User: The target is a putative pre-16S rRNA nuclease from the Terrabacteria group. Its site combines a stretch of loop and strand with neighboring helices, and the binder is a helical miniprotein of 74 residues.

Target sequence: MRVLAVDVGSVRTGLAISDELGILASPLPALHRTESIRKDARAIAETADRLKAERIVVGLPVGLDGTEGPAATMAREMAERISRYTRIPVVLHDERWTTVEAAERLREAGLDSRRARRVVDSQAAAVLLESYLETARQITPEDAGAP

Starting binder: NDEREFRRFVRRMRRIYRKYFLRGDADELIKKLEQLVKKYKKIAEEEGGEVYERIYKIADKLVEKAKKYRKARQ

How do they meet?

Reply: The binder's first helix lies along target Ile23 to Pro27 and reaches the helices bearing Arg105, Glu130 and Glu134. Its third helix covers target Asp19 to Leu24. Every structure and binding effect here is computed, not measured.

User: The first step changes binder arginine 14 to lysine, arginine 18 to glutamate and leucine 22 to serine. What happens?

Reply: The calculation strongly disfavors it, so the starting design remains the parent, the best so far. Binder Arg14 and Arg18 normally pair with target Glu134 and Glu130, while Leu22 rests against target Leu106 and Ala109. The variant has no reliable placement. Charge reversal and lost packing are plausible causes, but the edits cannot be separated.

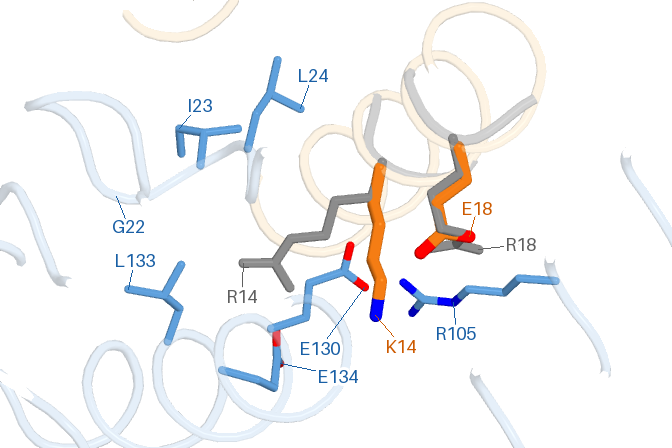
Arginine 14 to lysine and arginine 18 to glutamate are overlaid on the parent's pose, with old side chains gray, new ones orange and target residues, including Glu130 and Glu134, blue. Dashes in these pictures mark polar contacts in a single prediction; a bond that most other predictions lack is treated as absent in the text.

User: What about tyrosine 17 to histidine, leucine 22 to tryptophan and isoleucine 55 to leucine?

Reply: This set is favored and becomes the parent. In a shifted pose, His17 keeps tyrosine's contacts with target Leu24 and Ser26 and adds a hydrogen bond to the Ala25 backbone. Trp22 bonds to that backbone too and spreads its ring over target Pro27, Ala126, Val127 and Glu130. Binder Arg15 and Arg18 gain salt bridges to target Glu108. Position 55 has no lasting contact either way, though no edit can be credited alone.

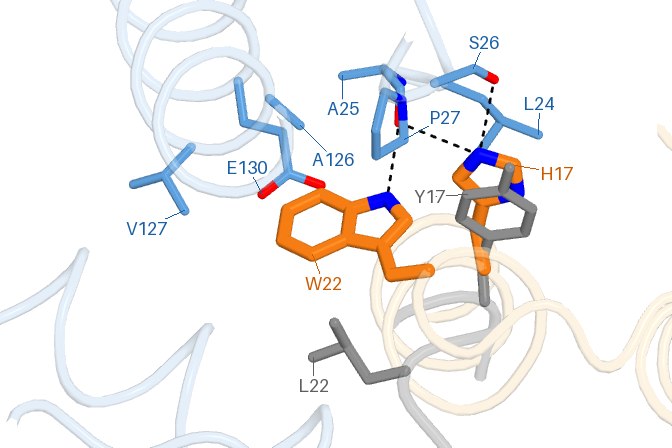
Leucine 22 to tryptophan and tyrosine 17 to histidine appear with target Ala25, Ser26, Pro27 and Val127.

User: And glutamate 3 to glycine, arginine 18 to phenylalanine and leucine 62 to arginine?

Reply: They are heavily disfavored, with no dependable pose. Glu3 has no steady contact to lose, but phenylalanine cannot replace Arg18's bridges to target Glu108 and Glu130, and Arg62 brings charge where leucine covers target Ile23 and Leu24. Either could contribute.

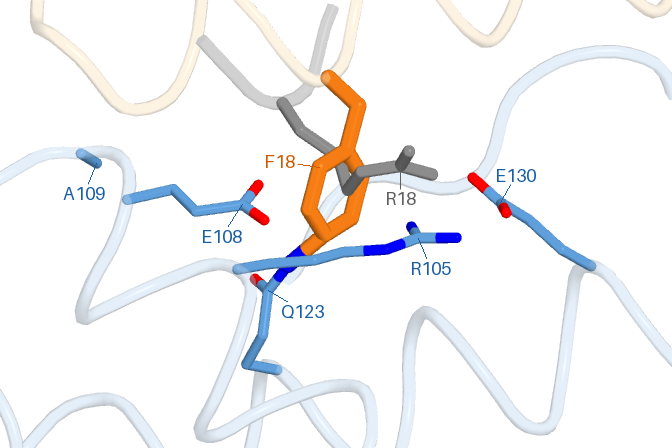
Arginine 18 to phenylalanine is shown near target Arg105, Glu108 and Glu130.

User: How does arginine 18 to aspartate fare alone?

Reply: It is strongly disfavored, and no convincing complex emerges. Although Arg18 sits near target Arg105, a like charge, its pairing with two target glutamates seems to matter more. Aspartate would probably repel both.

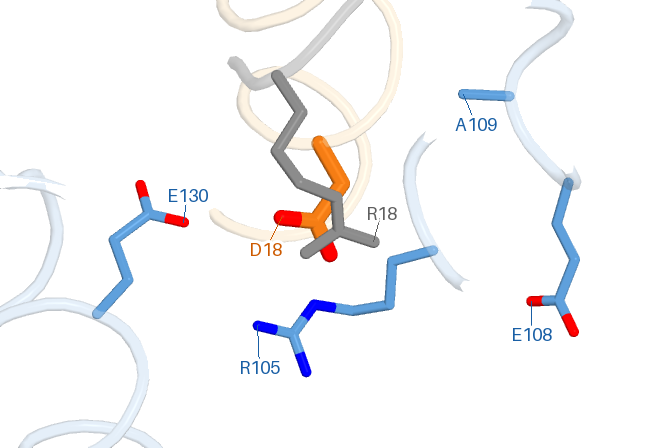
Arginine 18 to aspartate appears with target Arg105, Glu108 and Glu130.

User: Lysine 57 to arginine?

Reply: The calculation is essentially indifferent, and the parent stays. Neither side chain holds onto the target from this third-helix position. Binder Arg15 loses its bridge to target Glu108 without evident cost.

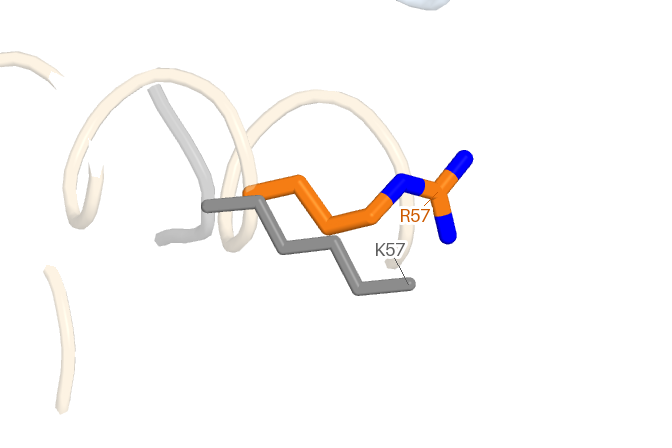
Lysine 57 to arginine is shown with no target residue close enough to draw.

User: Histidine 17 to leucine?

Reply: That edit is disfavored by a wide margin, leaving the pose uncertain. Leucine might still cover target Leu24, but its side chain cannot hydrogen-bond to Ala25 or Ser26. Both tyrosine and histidine bond to this strand, suggesting that it suits a polar ring.

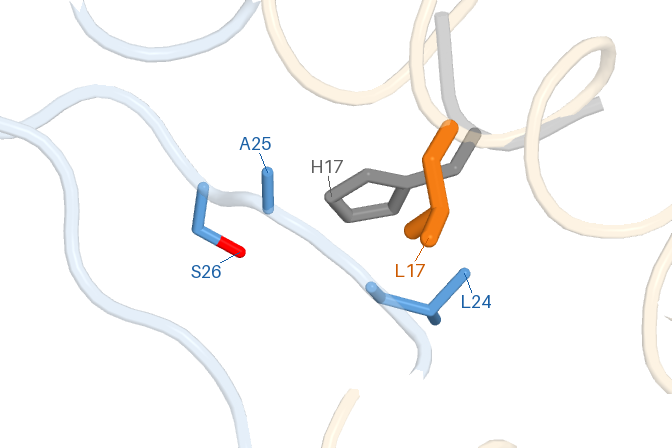
Histidine 17 to leucine is overlaid on the parent's pose beside target Leu24, Ala25 and Ser26.

User: Methionine 13 to valine?

Reply: The calculation favors it, and Val13 joins the parent. Methionine only grazes target Leu24, whereas valine nestles against Ile23 and Leu24, so a compact branched group apparently fits better. Binder Arg14 gains packing against target Leu133 and Glu134, and Arg18 against target Leu106, although the bridges to target Glu108 and the bond to Ser26 disappear.

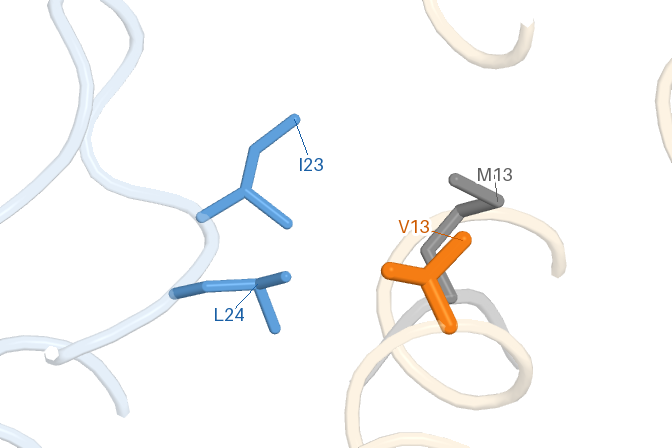
Methionine 13 to valine appears beside target Ile23 and Leu24.

User: What of glutamate 3 to methionine, arginine 23 to asparagine and isoleucine 58 to alanine?

Reply: Together they are disfavored. Met3 settles against target Pro141, but Asn23 gives up arginine's contacts with target Leu111 and Arg115, and Ala58 scarcely reaches target Leu21 and Ala144, which isoleucine covers. The lost packing may outweigh the gain.

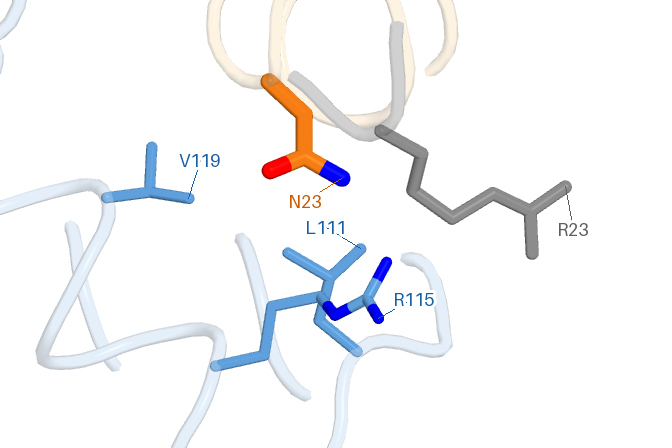
Arginine 23 to asparagine is shown with target Leu111, Arg115 and Val119.

User: Arginine 73 to leucine?

Reply: This step is strongly disfavored. Neither residue, near the binder's end, steadily touches the target, so local contacts offer no explanation. Elsewhere, binder Arg14's bridge to target Glu134 vanishes, along with packing against target Leu106 and Leu111.

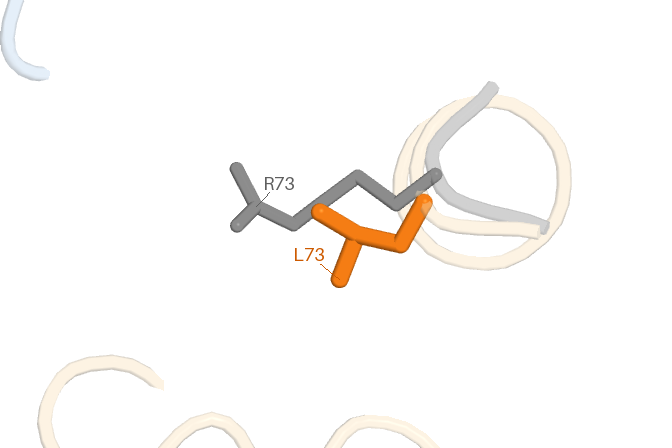
Arginine 73 to leucine is shown with the old binder overlaid on the new pose and no target residue nearby.

User: Lysine 19 to valine?

Reply: The calculation disfavors it. This first-helix position trades contact with target Ala109 for Leu111. Binder Trp22 gains target Val127, but Val13 loses target Ile23 and Arg23 loses target Leu111, apparently a poor exchange.

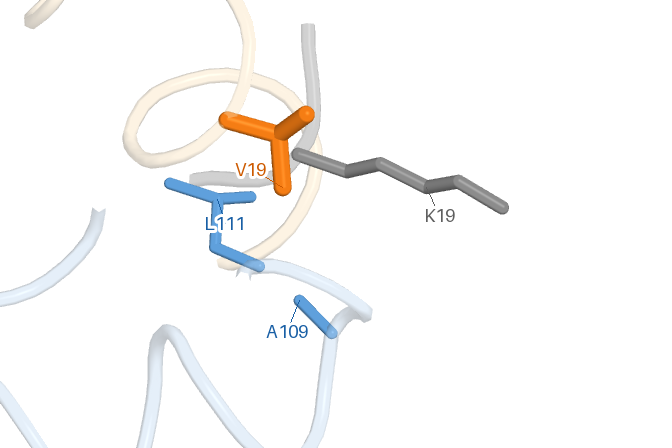
Lysine 19 to valine appears with target Ala109 and Leu111.

User: And lysine 19 to asparagine?

Reply: Asparagine is strongly disfavored. It leaves target Ala109 without finding another partner, and binder Arg14 and Arg18 lose some packing. Lysine's long hydrocarbon stem may provide contact that valine partly replaces and asparagine cannot. Both substitutes are also poorer helix formers.

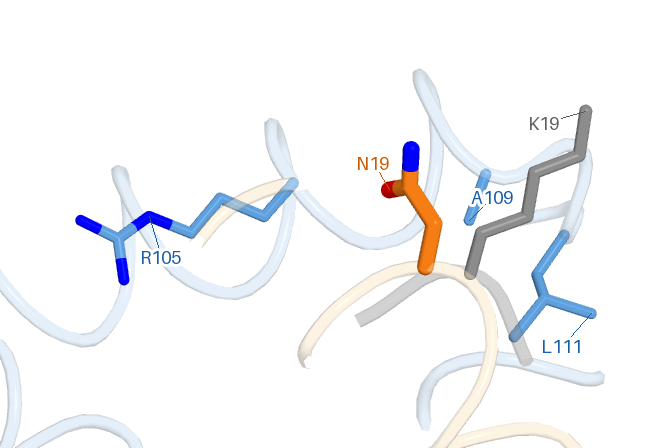
Lysine 19 to asparagine is shown near target Arg105, Ala109 and Leu111.

User: Arginine 14 to valine?

Reply: It is heavily disfavored. Arginine hydrogen-bonds to the backbone of target Gly22 and Ile23, leans on Leu133 and pairs with Glu134. Short, nonpolar valine merely brushes this area, and a new bridge from binder Lys61 to target Glu20 evidently fails to compensate.

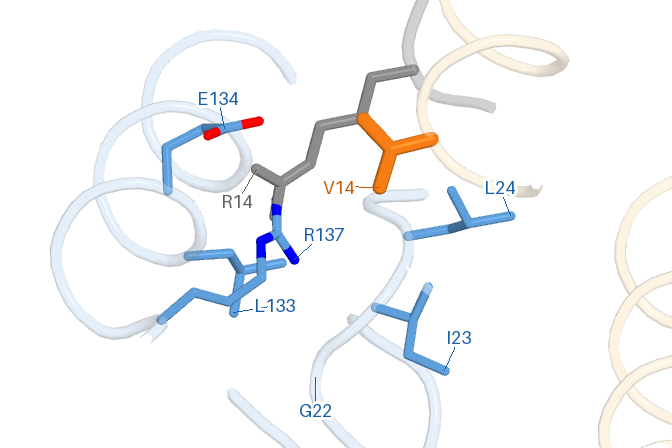
Arginine 14 to valine appears among target Gly22, Ile23, Leu133 and Glu134.

User: Tryptophan 22 to phenylalanine?

Reply: The smaller ring is disfavored. In this parent, Trp22 lies against target Leu106, Val119, Gln123 and Ala126. Phenylalanine keeps all but Ala126, suggesting that tryptophan's extra reach matters.

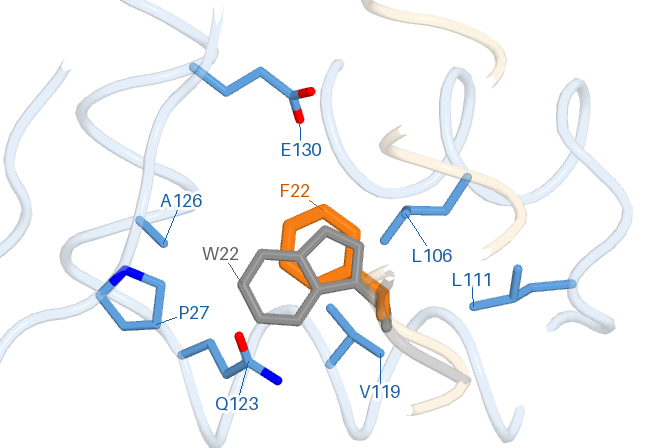
Tryptophan 22 to phenylalanine is shown with target Leu106, Val119, Gln123 and Ala126.

User: Arginine 7 to threonine?

Reply: It is neither favored nor disfavored, so Arg7 stays. Threonine drops the contact with target Gln138, which therefore looks dispensable.

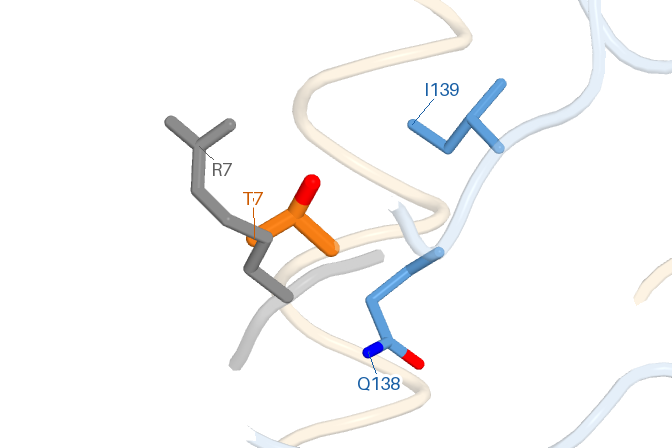
Arginine 7 to threonine appears near target Gln138 and Ile139.

User: How about glutamate 3 to valine, arginine 15 to phenylalanine and phenylalanine 21 to isoleucine?

Reply: The calculation disfavors the combination. Position 3 still only skims target Pro141, and position 15 still meets target Ala109, but Ile21 loses the ring's contact with target Pro27. Aromatic rings stack well on proline, making that loss a plausible but unisolated cause.

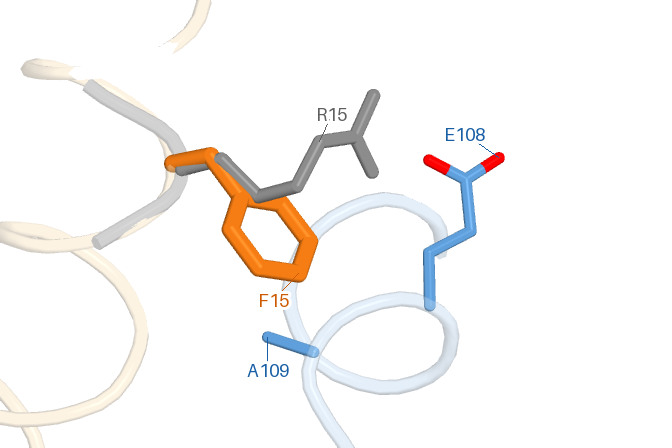
Arginine 15 to phenylalanine is shown beside target Glu108 and Ala109.

User: Leucine 29 to serine?

Reply: This edit is strongly favored and enters the parent. Position 29, in the second helix, has no stable target contact before or after, so the effect seems indirect. Binder Arg15 and Arg18 regain their bridges to target Glu108, and His17 its bond to target Ser26, while Val13 and Arg14 shed some packing. Serine may let the first helix sit differently, but the contacts do not show how.

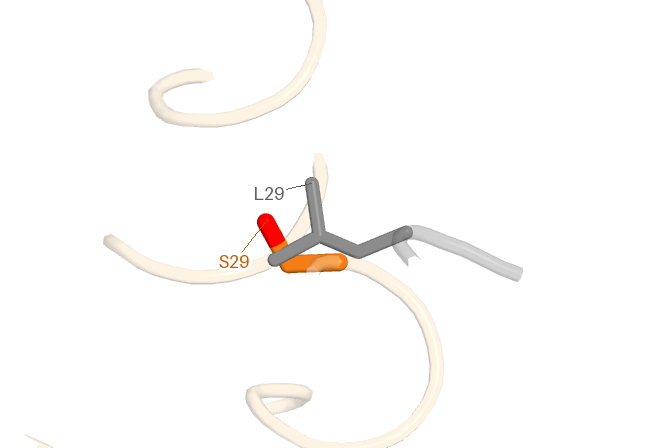
Leucine 29 to serine is shown with no target residue within drawing range.

User: Arginine 14 to alanine, arginine 23 to glutamate and arginine 54 to tyrosine?

Reply: These are strongly disfavored, and the binder cannot be placed reliably. In the parent, Arg23 hardly reaches target Ala109, and Arg54 rests on target Gly145. Losing Arg14's hydrogen bonds and salt bridge is a likely contributor, given the valine result there, though the other edits may share the blame.

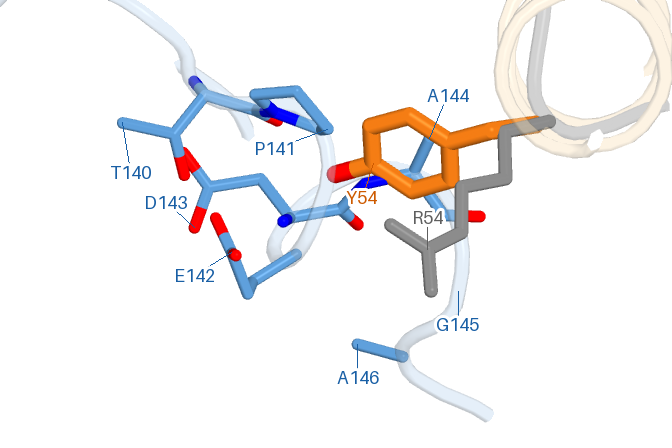
Arginine 54 to tyrosine is overlaid on the parent's pose near target Thr140 through Ala146.

User: Valine 13 to isoleucine, leucine 62 to glutamine and arginine 73 to methionine?

Reply: The step is disfavored. Ile13 adds target Ile23 to its Leu24 contact, Gln62 stays on both while hydrogen-bonding to target Asp19, and Met73 meets target Leu28 where arginine only grazes the surface. These gains do not explain the result, though partly burying a polar amide at position 62 could be costly.

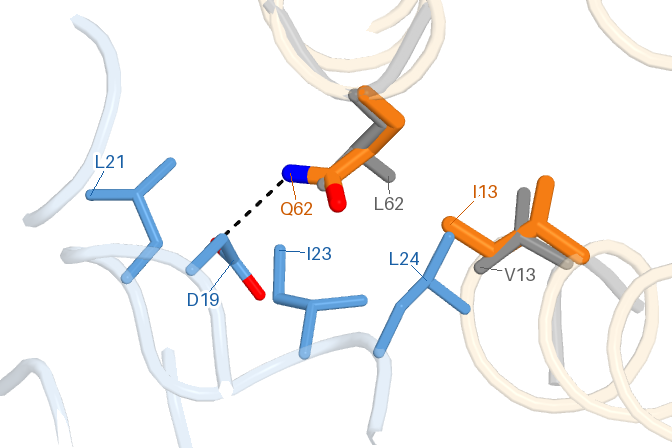
Leucine 62 to glutamine and valine 13 to isoleucine appear with target Asp19, Ile23 and Leu24.

User: Lysine 57 to glycine?

Reply: The calculation shows no real preference, and the parent stays. Like lysine and arginine here, glycine makes no persistent target contact.

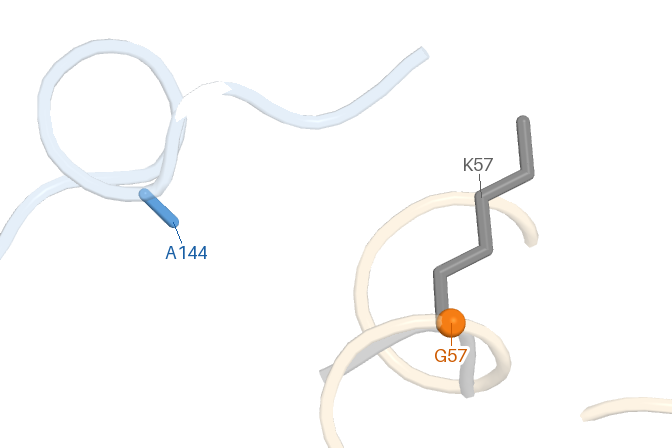
Lysine 57 to glycine is shown with target Ala144.

User: Which design comes out best overall?

Reply: It carries methionine 13 to valine, tyrosine 17 to histidine, leucine 22 to tryptophan, leucine 29 to serine and isoleucine 55 to leucine. It is strongly favored over the start, with a confidently predicted interface.

Final binder: NDEREFRRFVRRVRRIHRKYFWRGDADESIKKLEQLVKKYKKIAEEEGGEVYERLYKIADKLVEKAKKYRKARQ

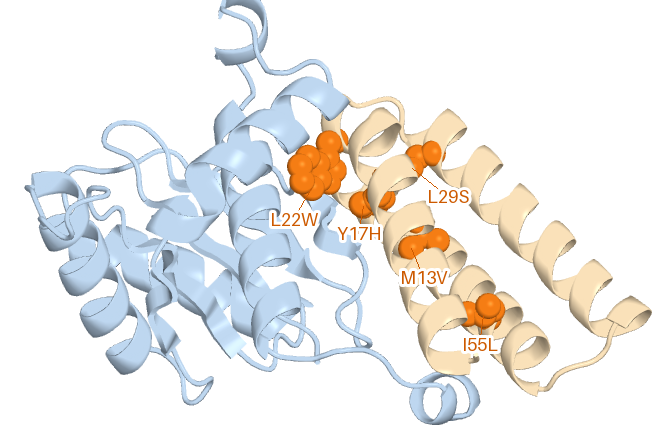
The final complex shows the target in pale blue, the binder in pale orange and the changed side chains as orange spheres.

User: What does this target want from a binder?

Reply: The predictions favor a first helix with long, positive side chains at 14 and 18: Arg14 for the target's Gly22 and Ile23 backbone and Glu134, and Arg18 for its Glu108 and Glu130. They favor compact Val13 against target Leu24, a hydrogen-bonding ring at 17 along target Ala25 and Ser26, and a large aromatic at 22, with Phe21 beside target Pro27.

On the third helix, nonpolar Ile58 and Leu62 cover target Leu21, Ile23 and Leu24, though they, like Phe21, are tested only in combined edits. Binder Phe6 near target Pro141, Lys65 paired with target Glu20 and Tyr69 against target Ile17 add untested contacts. Away from the interface, serine is favored at 29 and position 57 is tolerant.

The predictions argue against acid at binder position 18, aliphatic replacements at 14 or 17, a smaller ring at 22, valine or asparagine at 19, and leucine at 73.